# Tuning a minibinder against Cas1, side chain by side chain

The target is Cas1 from Schleiferilactobacillus, a CRISPR-associated endonuclease that helps bacteria capture foreign DNA.

Target sequence: MRTDTDHTFPLDDIQSILLDNLATSITANVLSQLSKNNIAVIVSDVQHLPTTTLLPIQGYYHKLTALRQQLTVPKRFKDRLWQKIIRRKILNQSAVLNILNVTGGISMSRFASAVKEGDSTHQEGYAAAFYFQSAFGEVFSRRTEDVQNAALNYGYAIIRSCVAREICAFGLEPSWGIFHRNQMNPFNLADDFMETFRPIVDLVVLQMHFDESDALTSQAKKELLNIQSLDVQINESIQTVRNAIHMTVESISAAYATGKMSGISLPQLIPLHPHEFA

Starting binder, 91 residues: SNLLTELEIDEQGYLEIVAYHRDDDEDDRPYAYLYRDRDDGDVKLELVQRSEDIEVDIERDRDNPNIFDIEIRDRNDPDEEPRLIVIFIRR

The two are predicted to dock like this:
């Protein structure tokens, strides 16, 4: 309820605040006011992963509702969601090959169409083996300690951090995955949701030029950070990667409540274009 | 770094994002505040820029109007990573 003044207080309009820096200070009075207004505050670490959230002592009823929905979805819902995610991942890997004019996009499409609920026929693994050899070369290995793999790891960590921050912002438990269940991984759900975004990182890295050094330069890290501003297609519109992550997590959070796959939004990879700011 | 950033709530209840160098006068501090515009009913984040040394960039996300990005940079240390604050609005 608004106050009895003519003013609209902006705290009523705020859902959440992300502090993606460790240098911003907040007084106890501000923390109390944000909590009283059910405003989520999320703080990221130096690697831009969520590590802290402000929770009021008085019940946050939307949090419990979101958590219950997440924890109680049936196994088949998780298997159907995973099928959708893996199909889109493989289709995005196909798009990488097509954009690079590398043979194999038809083979990738066949892997995608063969994905069953829960990826029970292991199409993700077969597709990945074919895709990495086709895109990165026959001698490529993800275990090699080289600059190209360092760039992939850095870009994946950025996307994972963005996904994890959105999961926390929507009140979901990031350790409770749909497919990943590593007891030591606090972000199993982020690893699940980011799968469709990984090929965007791959395409960026494949188009980068590396010096002869084994280490990522500051410039290369800035290029990888800028992946968040690149365009993808989602819901038949062009969106930044960052906004597509928000839309994906929002849509899956809503699907926990409805049980329906039809509202789920996943990114479709398109040729890389820097986002033009007027 | 000498750059300080703070979240504050002013006497009228508005959320403010304030940035300054340690020795700056209080009246010279840039700040951004969030309000609902009575003319169009939209939520806005307005910048009062008072420093040549501190850059506060506010962008409403082009594709999701419920998101404001606030980037704060110390022009005296251009290699420092920007301080990012993101505000999500209820719709």
């Amino acid at each position: 309820m608004r106050t009895d003044t003519d003013h609209t207080f902006p705290l009523d309009d705020i859902q959440s605040i992300l502090l993606d820096n460790l240098a911003t200070s907040i007084t106890a009075n501000v923390l109390s006011q944000l909590s009283k207004n059910n405003i989520a505050v999320i703080v990221s670490d130096v690697q831009h992963l969520p590590t802290t959230t402000l929770l009021p002592i008085q019940g946050y009823y939307h949090k419990l509702t979101a958590l219950r929905q997440q924890l109680t979805v049936p196994k088949r819902f998780k298997d159907r969601l995973w099928q959708k995610i893996i199909r889109r991942k493989i289709l995005n890997q196909s798009a990488v090959l097509n954009i690079l004019n590398v043979t194999g996009g038809i083979s990738m499409s066949r892997f995608a169409s063969a994905v069953k609920e829960g990826d029970s026929t292991h199409q993700e693994g077969y597709a990945a083996a074919f895709y990495f050899q086709s895109a990165f070369g026959e001698v490529f290995s993800r275990r090699t300690e080289d600059v190209q793999n360092a760039a992939l790891n850095y870009g994946y960590a950025i996307i994972r951090s963005c996904v994890a921050r959105e999961i926390c912002a929507f009140g979901l438990e990031p350790s409770w995955g749909i497919f990943h269940r590593n007891q030591m991984n606090p972000f199993n759900l982020a690893d699940d949701f980011m799968e469709t975004f990984r090929p965007i990182v791959d395409l960026v890295v494949l188009q980068m030029h590396f010096d002869e050094s084994d280490a990522l330069t500051s410039q290369a890290k800035k290029e990888l950070l800028n992946i968040q501003s690149l365009d993808v297609q989602i819901n038949e519109s062009i969106q930044t990667v960052r906004n597509a992550i928000h839309m994906t997590v929002e849509s899956i959070s809503a699907a926990y409540a409805t049980g329906k796959m039809s509202g789920i939004s996943l990114p479709q990879l398109i040729p890389l274009h820097p986002h033009e700011f007027a | 770094s000498n750059l300080l950033t703070e979240l504050e709530i002013d006497e009228q209840g508005y959320l403010e994002i304030v940035a300054y160098h340690r020795d700056d006068d209080e009246d010279d501090r840039p700040y951004a505040y969030l309000y609902r515009d009575r003319d169009d009913g939209d939520v806005k984040l307005e910048l009062v820029q008072r420093s040549e040394d501190i850059e506060v960039d506010i962008e409403r996300d082009r594709d999701n109007p419920n998101i404001f990005d606030i980037e704060i940079r110390d022009r005296n240390d251009p290699d420092e990573e920007p301080r990012l604050i993101v505000i999500f609005i209820r719709r």

The site centers on the target's strands and loops from D13 to I26. Binder strands 1 and 7 pair with this stretch backbone to backbone, while a binder loop reaches toward the target helix carrying R242.

None of these binders has been made or assayed, so every structure and outcome is a computed prediction. Each mutant is built on, and compared with, the best design so far: the incumbent.

## 1. Binder positions 63 and 67

With D to W at position 63 and I to M at position 67, the mutant is level with the incumbent by the score. W63 gives up the aspartate's contacts with target Q239, T240 and N243, while M67 finds new packing on target K222 and L225. Gains and losses may cancel, and neither mutation is kept.

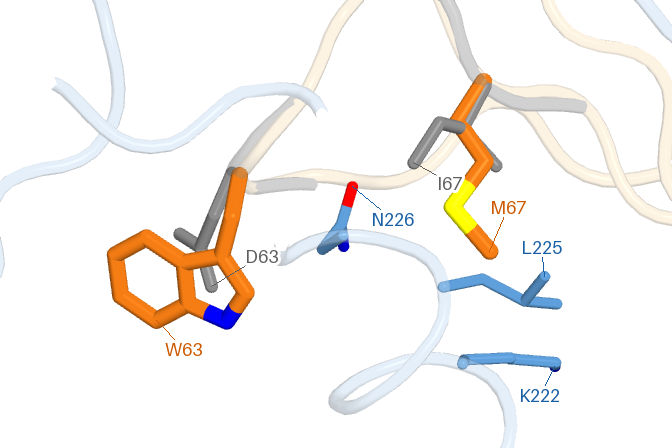
D63W and I67M near target K222, L225 and N226, with the old binder overlaid on the new pose (old side chains gray, new orange, target blue). Each close-up shows one of several predicted models, with close polar atoms joined by dashes; the description keeps to bonds found in a majority of the models.

## 2. Binder positions 14 and 83

Changing Y to W at position 14 and R to Q at position 83 leaves predicted binding about the same. The larger ring rests on target H7 and P10, which tyrosine only grazed. Q83 holds on to target N21 but loses A23. The incumbent stays.

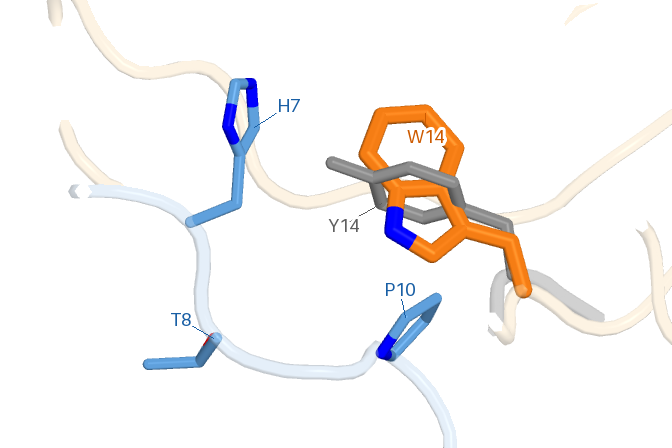
Y14W beside target H7, T8 and P10.

## 3. Binder positions 6 and 13

The mutant with E to D at position 6 and G to L at position 13 underperforms badly in silico and is dropped. Both old residues only brushed the target, and neither replacement makes a lasting contact. The pose shifts, and binder T5 loses its hydrogen bonds to target T24 and S25. Perhaps leucine cannot fit where glycine did, though neither mutation is tried alone.

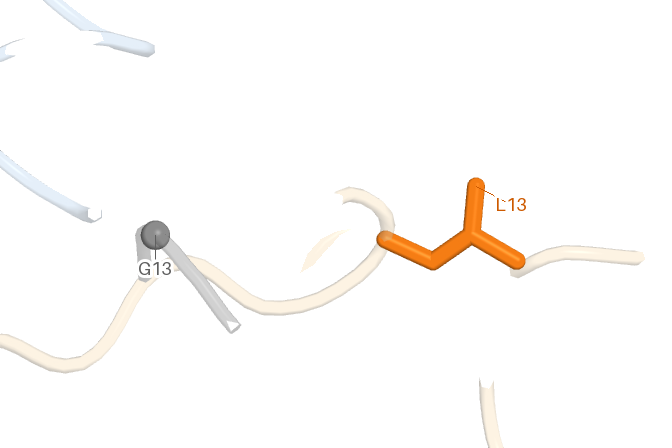
G13L, with the old binder overlaid on the new pose and no target residue close enough to draw.

## 4. Binder positions 69 and 84

D to N at position 69 and L to F at position 84 produce a tie in silico, so the incumbent holds. The salt bridge from position 69 to target R242 becomes a hydrogen bond, suggesting the charge is dispensable in this pose. F84 reproduces leucine's contacts with target D20 and N21, whose hydrogen bonds use the binder's backbone.

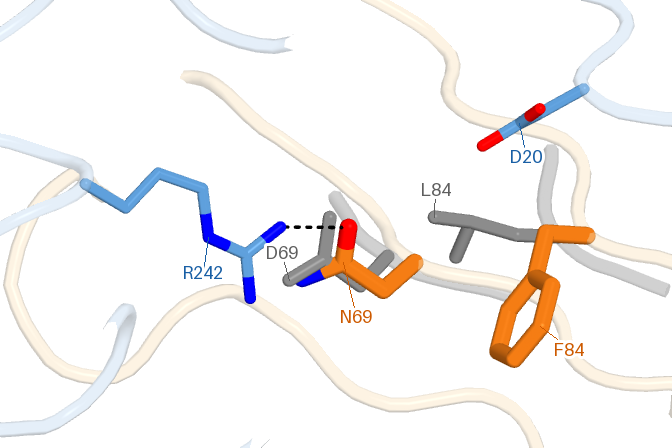
L84F and D69N with target D20 and R242.

## 5. Binder positions 34 and 64

With L to M at position 34 and N to M at position 64, the mutant is predicted to bind better. M34 sits on target P10 and I14, as leucine did. In the loop, M64 trades a hydrogen bond to target N243 for packing against N243, H246 and M247. That broader contact is a plausible but unisolated cause, and both mutations carry forward.

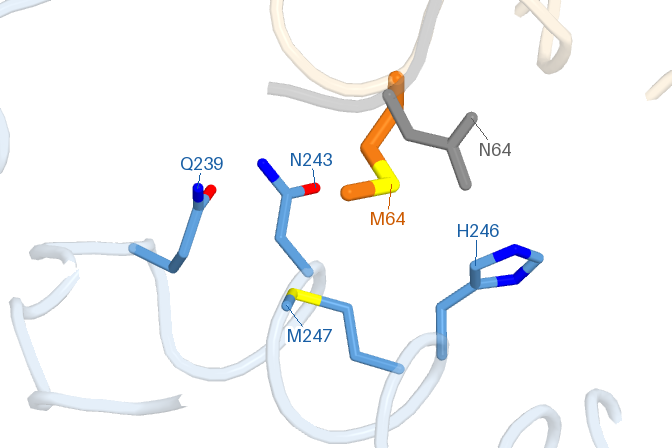
N64M among target Q239, N243, H246 and M247.

## 6. Binder positions 83, 86 and 88

R to L at position 83, V to L at position 86 and F to Q at position 88 make a mutant that is superior by the score. All three lie on strand 7. L83 keeps arginine's packing on target N21 and A23. L86 retains the backbone pairing with target L18, but its side chain now reaches K221, K222 and L225.

F88 lay against target E166, A169 and H246. Q88 instead hydrogen bonds to target Q15, Q228, S229 and the L225 backbone, a polar setting that suits an amide. Binder M64 also moves onto target K222. The strand now appears to tie the target's sheet to this helix, and the trio enters the incumbent together.

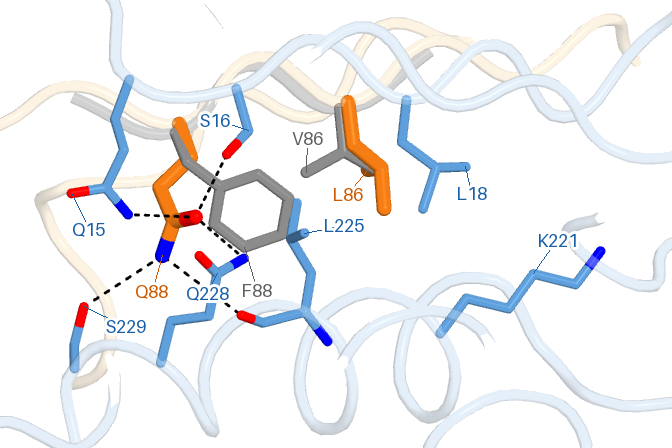
F88Q and V86L near target Q15, L18, K221, L225, Q228 and S229, with the old binder overlaid on the new pose.

## 7. Binder positions 37 and 67

Predicted binding is far worse after D to A at position 37 and I to T at position 67, and both are discarded. Isoleucine by now lies across target K222, L225 and N226. The smaller, polar threonine hydrogen bonds to N226 but loses L225. A37 gains a backbone bond to target T8, while binder M34 and I87 slip off target I14. Lost hydrophobic packing may outweigh the new bonds.

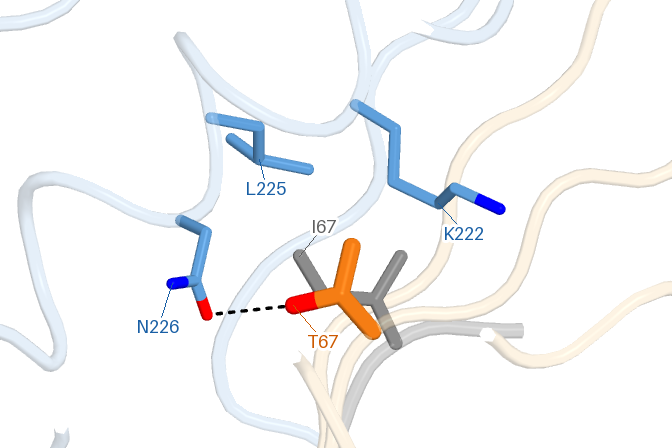
I67T facing target K222, L225 and N226.

## 8. Binder positions 35, 83 and 91

Y to Q at position 35, L to I at position 83 and R to G at position 91 make little difference by the score. I83 covers target N21 and A23 just as leucine does. Q35 gives up tyrosine's packing on target H7, and position 91 only skims target F277 either way. These look like tolerant positions, and the incumbent remains.

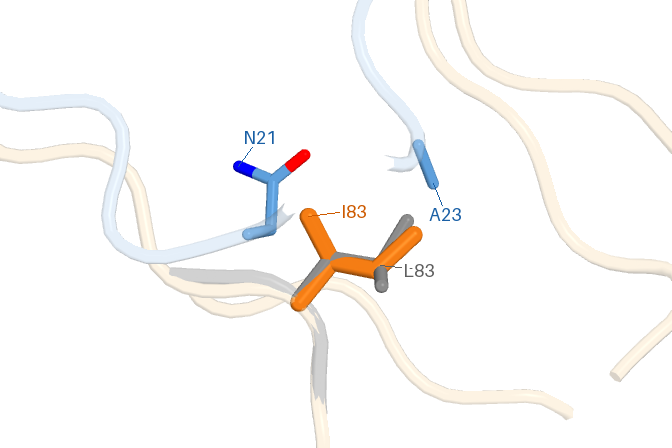
L83I next to target N21 and A23.

## 9. Binder positions 3 and 7

The mutant carrying L to K at position 3 and L to I at position 7 matches the incumbent in silico without replacing it. Position 3 hardly reaches target A23 in either form. I7 loses packing on target I26 but preserves the T24 contact and backbone pairing with S25, which may be what counts.

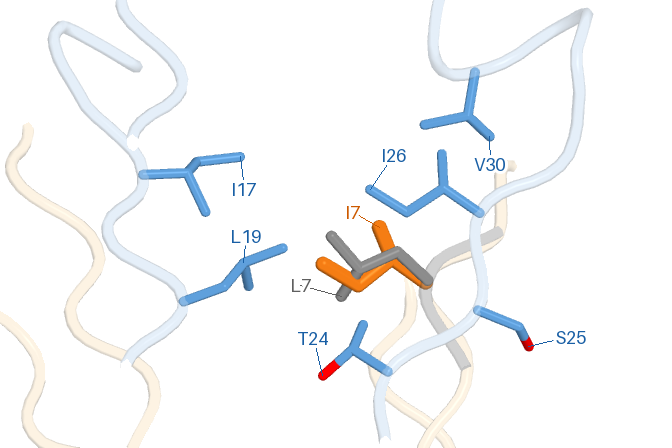
L7I among target I17, T24, S25 and I26.

## 10. Binder positions 35, 63 and 84

With Y to R at position 35, D to L at position 63 and L to F at position 84, the mutant is inferior by the score and is set aside. R35 loses target H7, L63 loses a faint touch on target P274, and F84 keeps leucine's contacts. Since mutant 8 also lost H7 without harm, the contacts do not explain this decline.

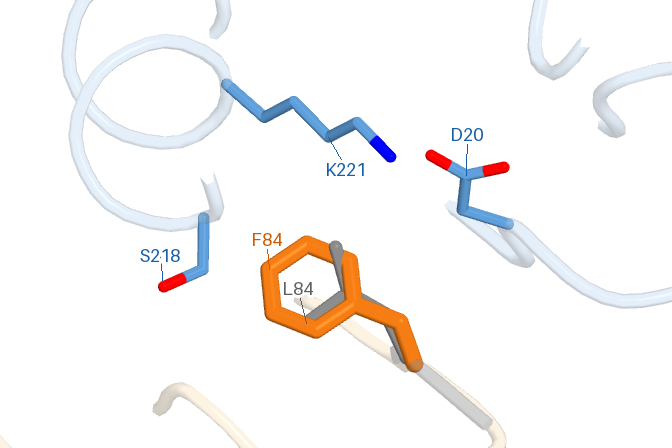
L84F beside target D20, S218 and K221.

## 11. Binder positions 88 and 90

Q to I at position 88 and R to H at position 90 yield a mutant predicted to bind much worse. Isoleucine's side chain cannot make glutamine's hydrogen bonds, and even the backbone pairing with target Q15 and S16 disappears. R90 bonded to the backbone of target D12, I14, N37 and N38, whereas the shorter histidine only grazes D13 and Q15. Two polar networks vanish at once, so their shares are unknown. The incumbent stands.

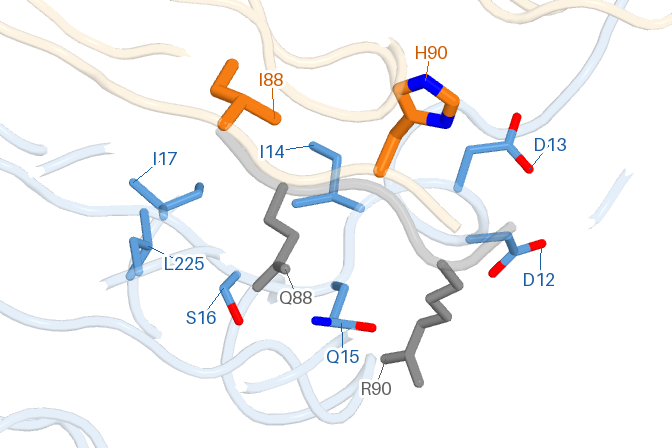
Q88I and R90H near target D12, D13, I14, Q15, S16 and L225.

## 12. Binder positions 67 and 85

After I to H at position 67 and I to F at position 85, the mutant underperforms by a wide margin in silico and is abandoned. F85 stays on target L19 and adds T24. H67, however, loses steady contact with the helix, and binder N66, D69 and E71 lose their polar links to it. As in mutant 7, replacing the hydrophobic side chain at 67 is a likely, unproven culprit.

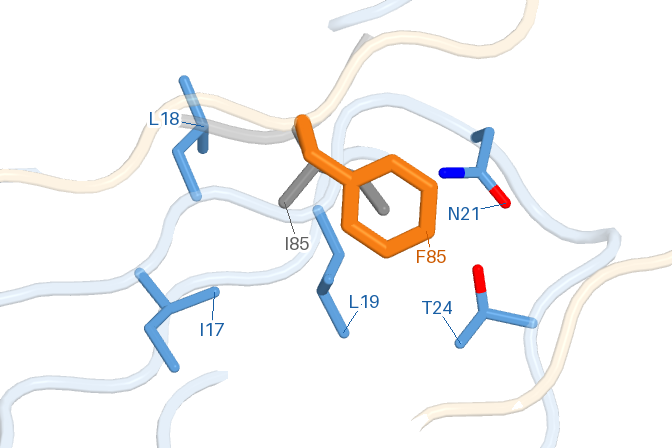
I85F near target I17, L19 and T24.

## 13. Binder positions 14 and 33

The mutant with Y to R at position 14 and Y to E at position 33 outperforms the incumbent in silico and takes its place. R14 keeps tyrosine's packing on target P10 but leaves H7, and E33 drops a marginal H7 contact. Elsewhere, binder D69 gains a hydrogen bond to target S218. The contacts at the mutated positions offer no clear explanation.

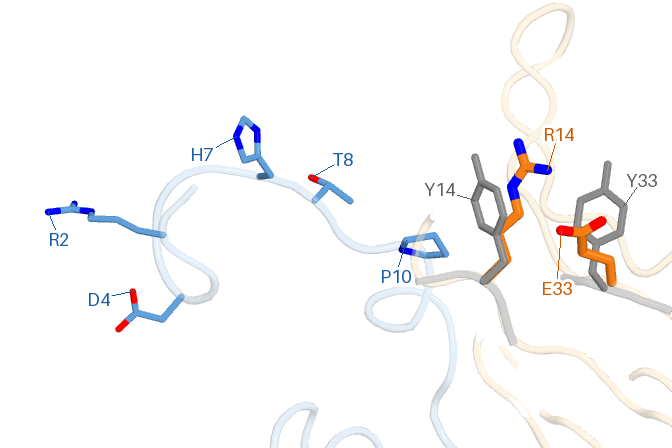
Y14R and Y33E near target H7, T8 and P10.

## 14. Binder positions 4 and 90

L to F at position 4 and R to K at position 90 leave predicted binding roughly unchanged, and neither is adopted. F4 has less contact with target A23 than leucine. K90 keeps the bond to the target D12 backbone and the packing on D13, I14 and Q15, but loses three other backbone partners. A long, positive side chain may therefore be enough.

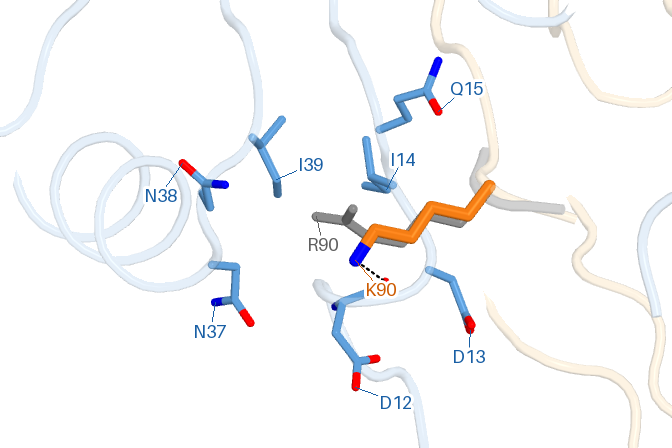
R90K among target D12, D13, I14, Q15, N37 and N38.

## What this target wants

The best design is mutant 13, which combines L34M, N64M, R83L, V86L, F88Q, Y14R and Y33E. It is far superior to the start by the score, with a confidently predicted interface.

Final sequence: SNLLTELEIDEQGRLEIVAYHRDDDEDDRPYAEMYRDRDDGDVKLELVQRSEDIEVDIERDRDMPNIFDIEIRDRNDPDEEPLLILIQIRR

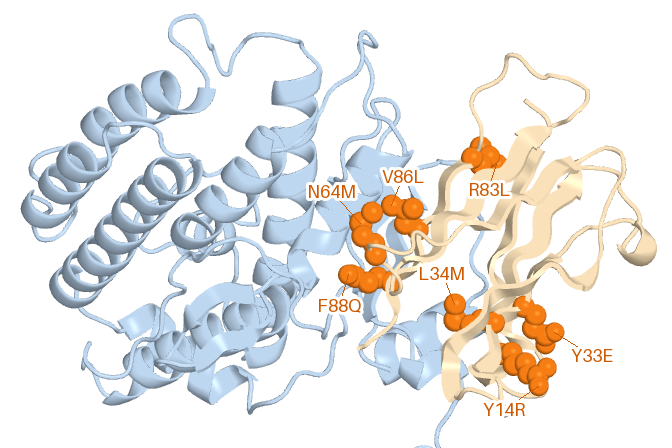
The final complex, with the target pale blue, the binder pale orange and side chains that differ from the start as orange spheres.

The predictions favor two backbone pairings: binder positions 5 and 7 with target A23 and S25, and positions 84, 86 and 88 with target D20, L18, S16 and Q15. Around these, they favor hydrophobic side chains, with M34 and I87 on target I14, and M64, I67 and L86 on the helix around target K222 and L225.

The end of strand 7 appears to need polar chemistry: glutamine at 88 to link target Q15 with Q228 and S229, and arginine or lysine at 90 to reach the target backbone near D12. Binder positions 3, 4, 83 and 91 look forgiving.

Because mutations always came in groups, the warnings are inferences. The predictions disfavor polar residues at binder position 67, swapping positions 88 and 90 for side chains that lose their hydrogen bonds, and possibly bulk in place of binder G13.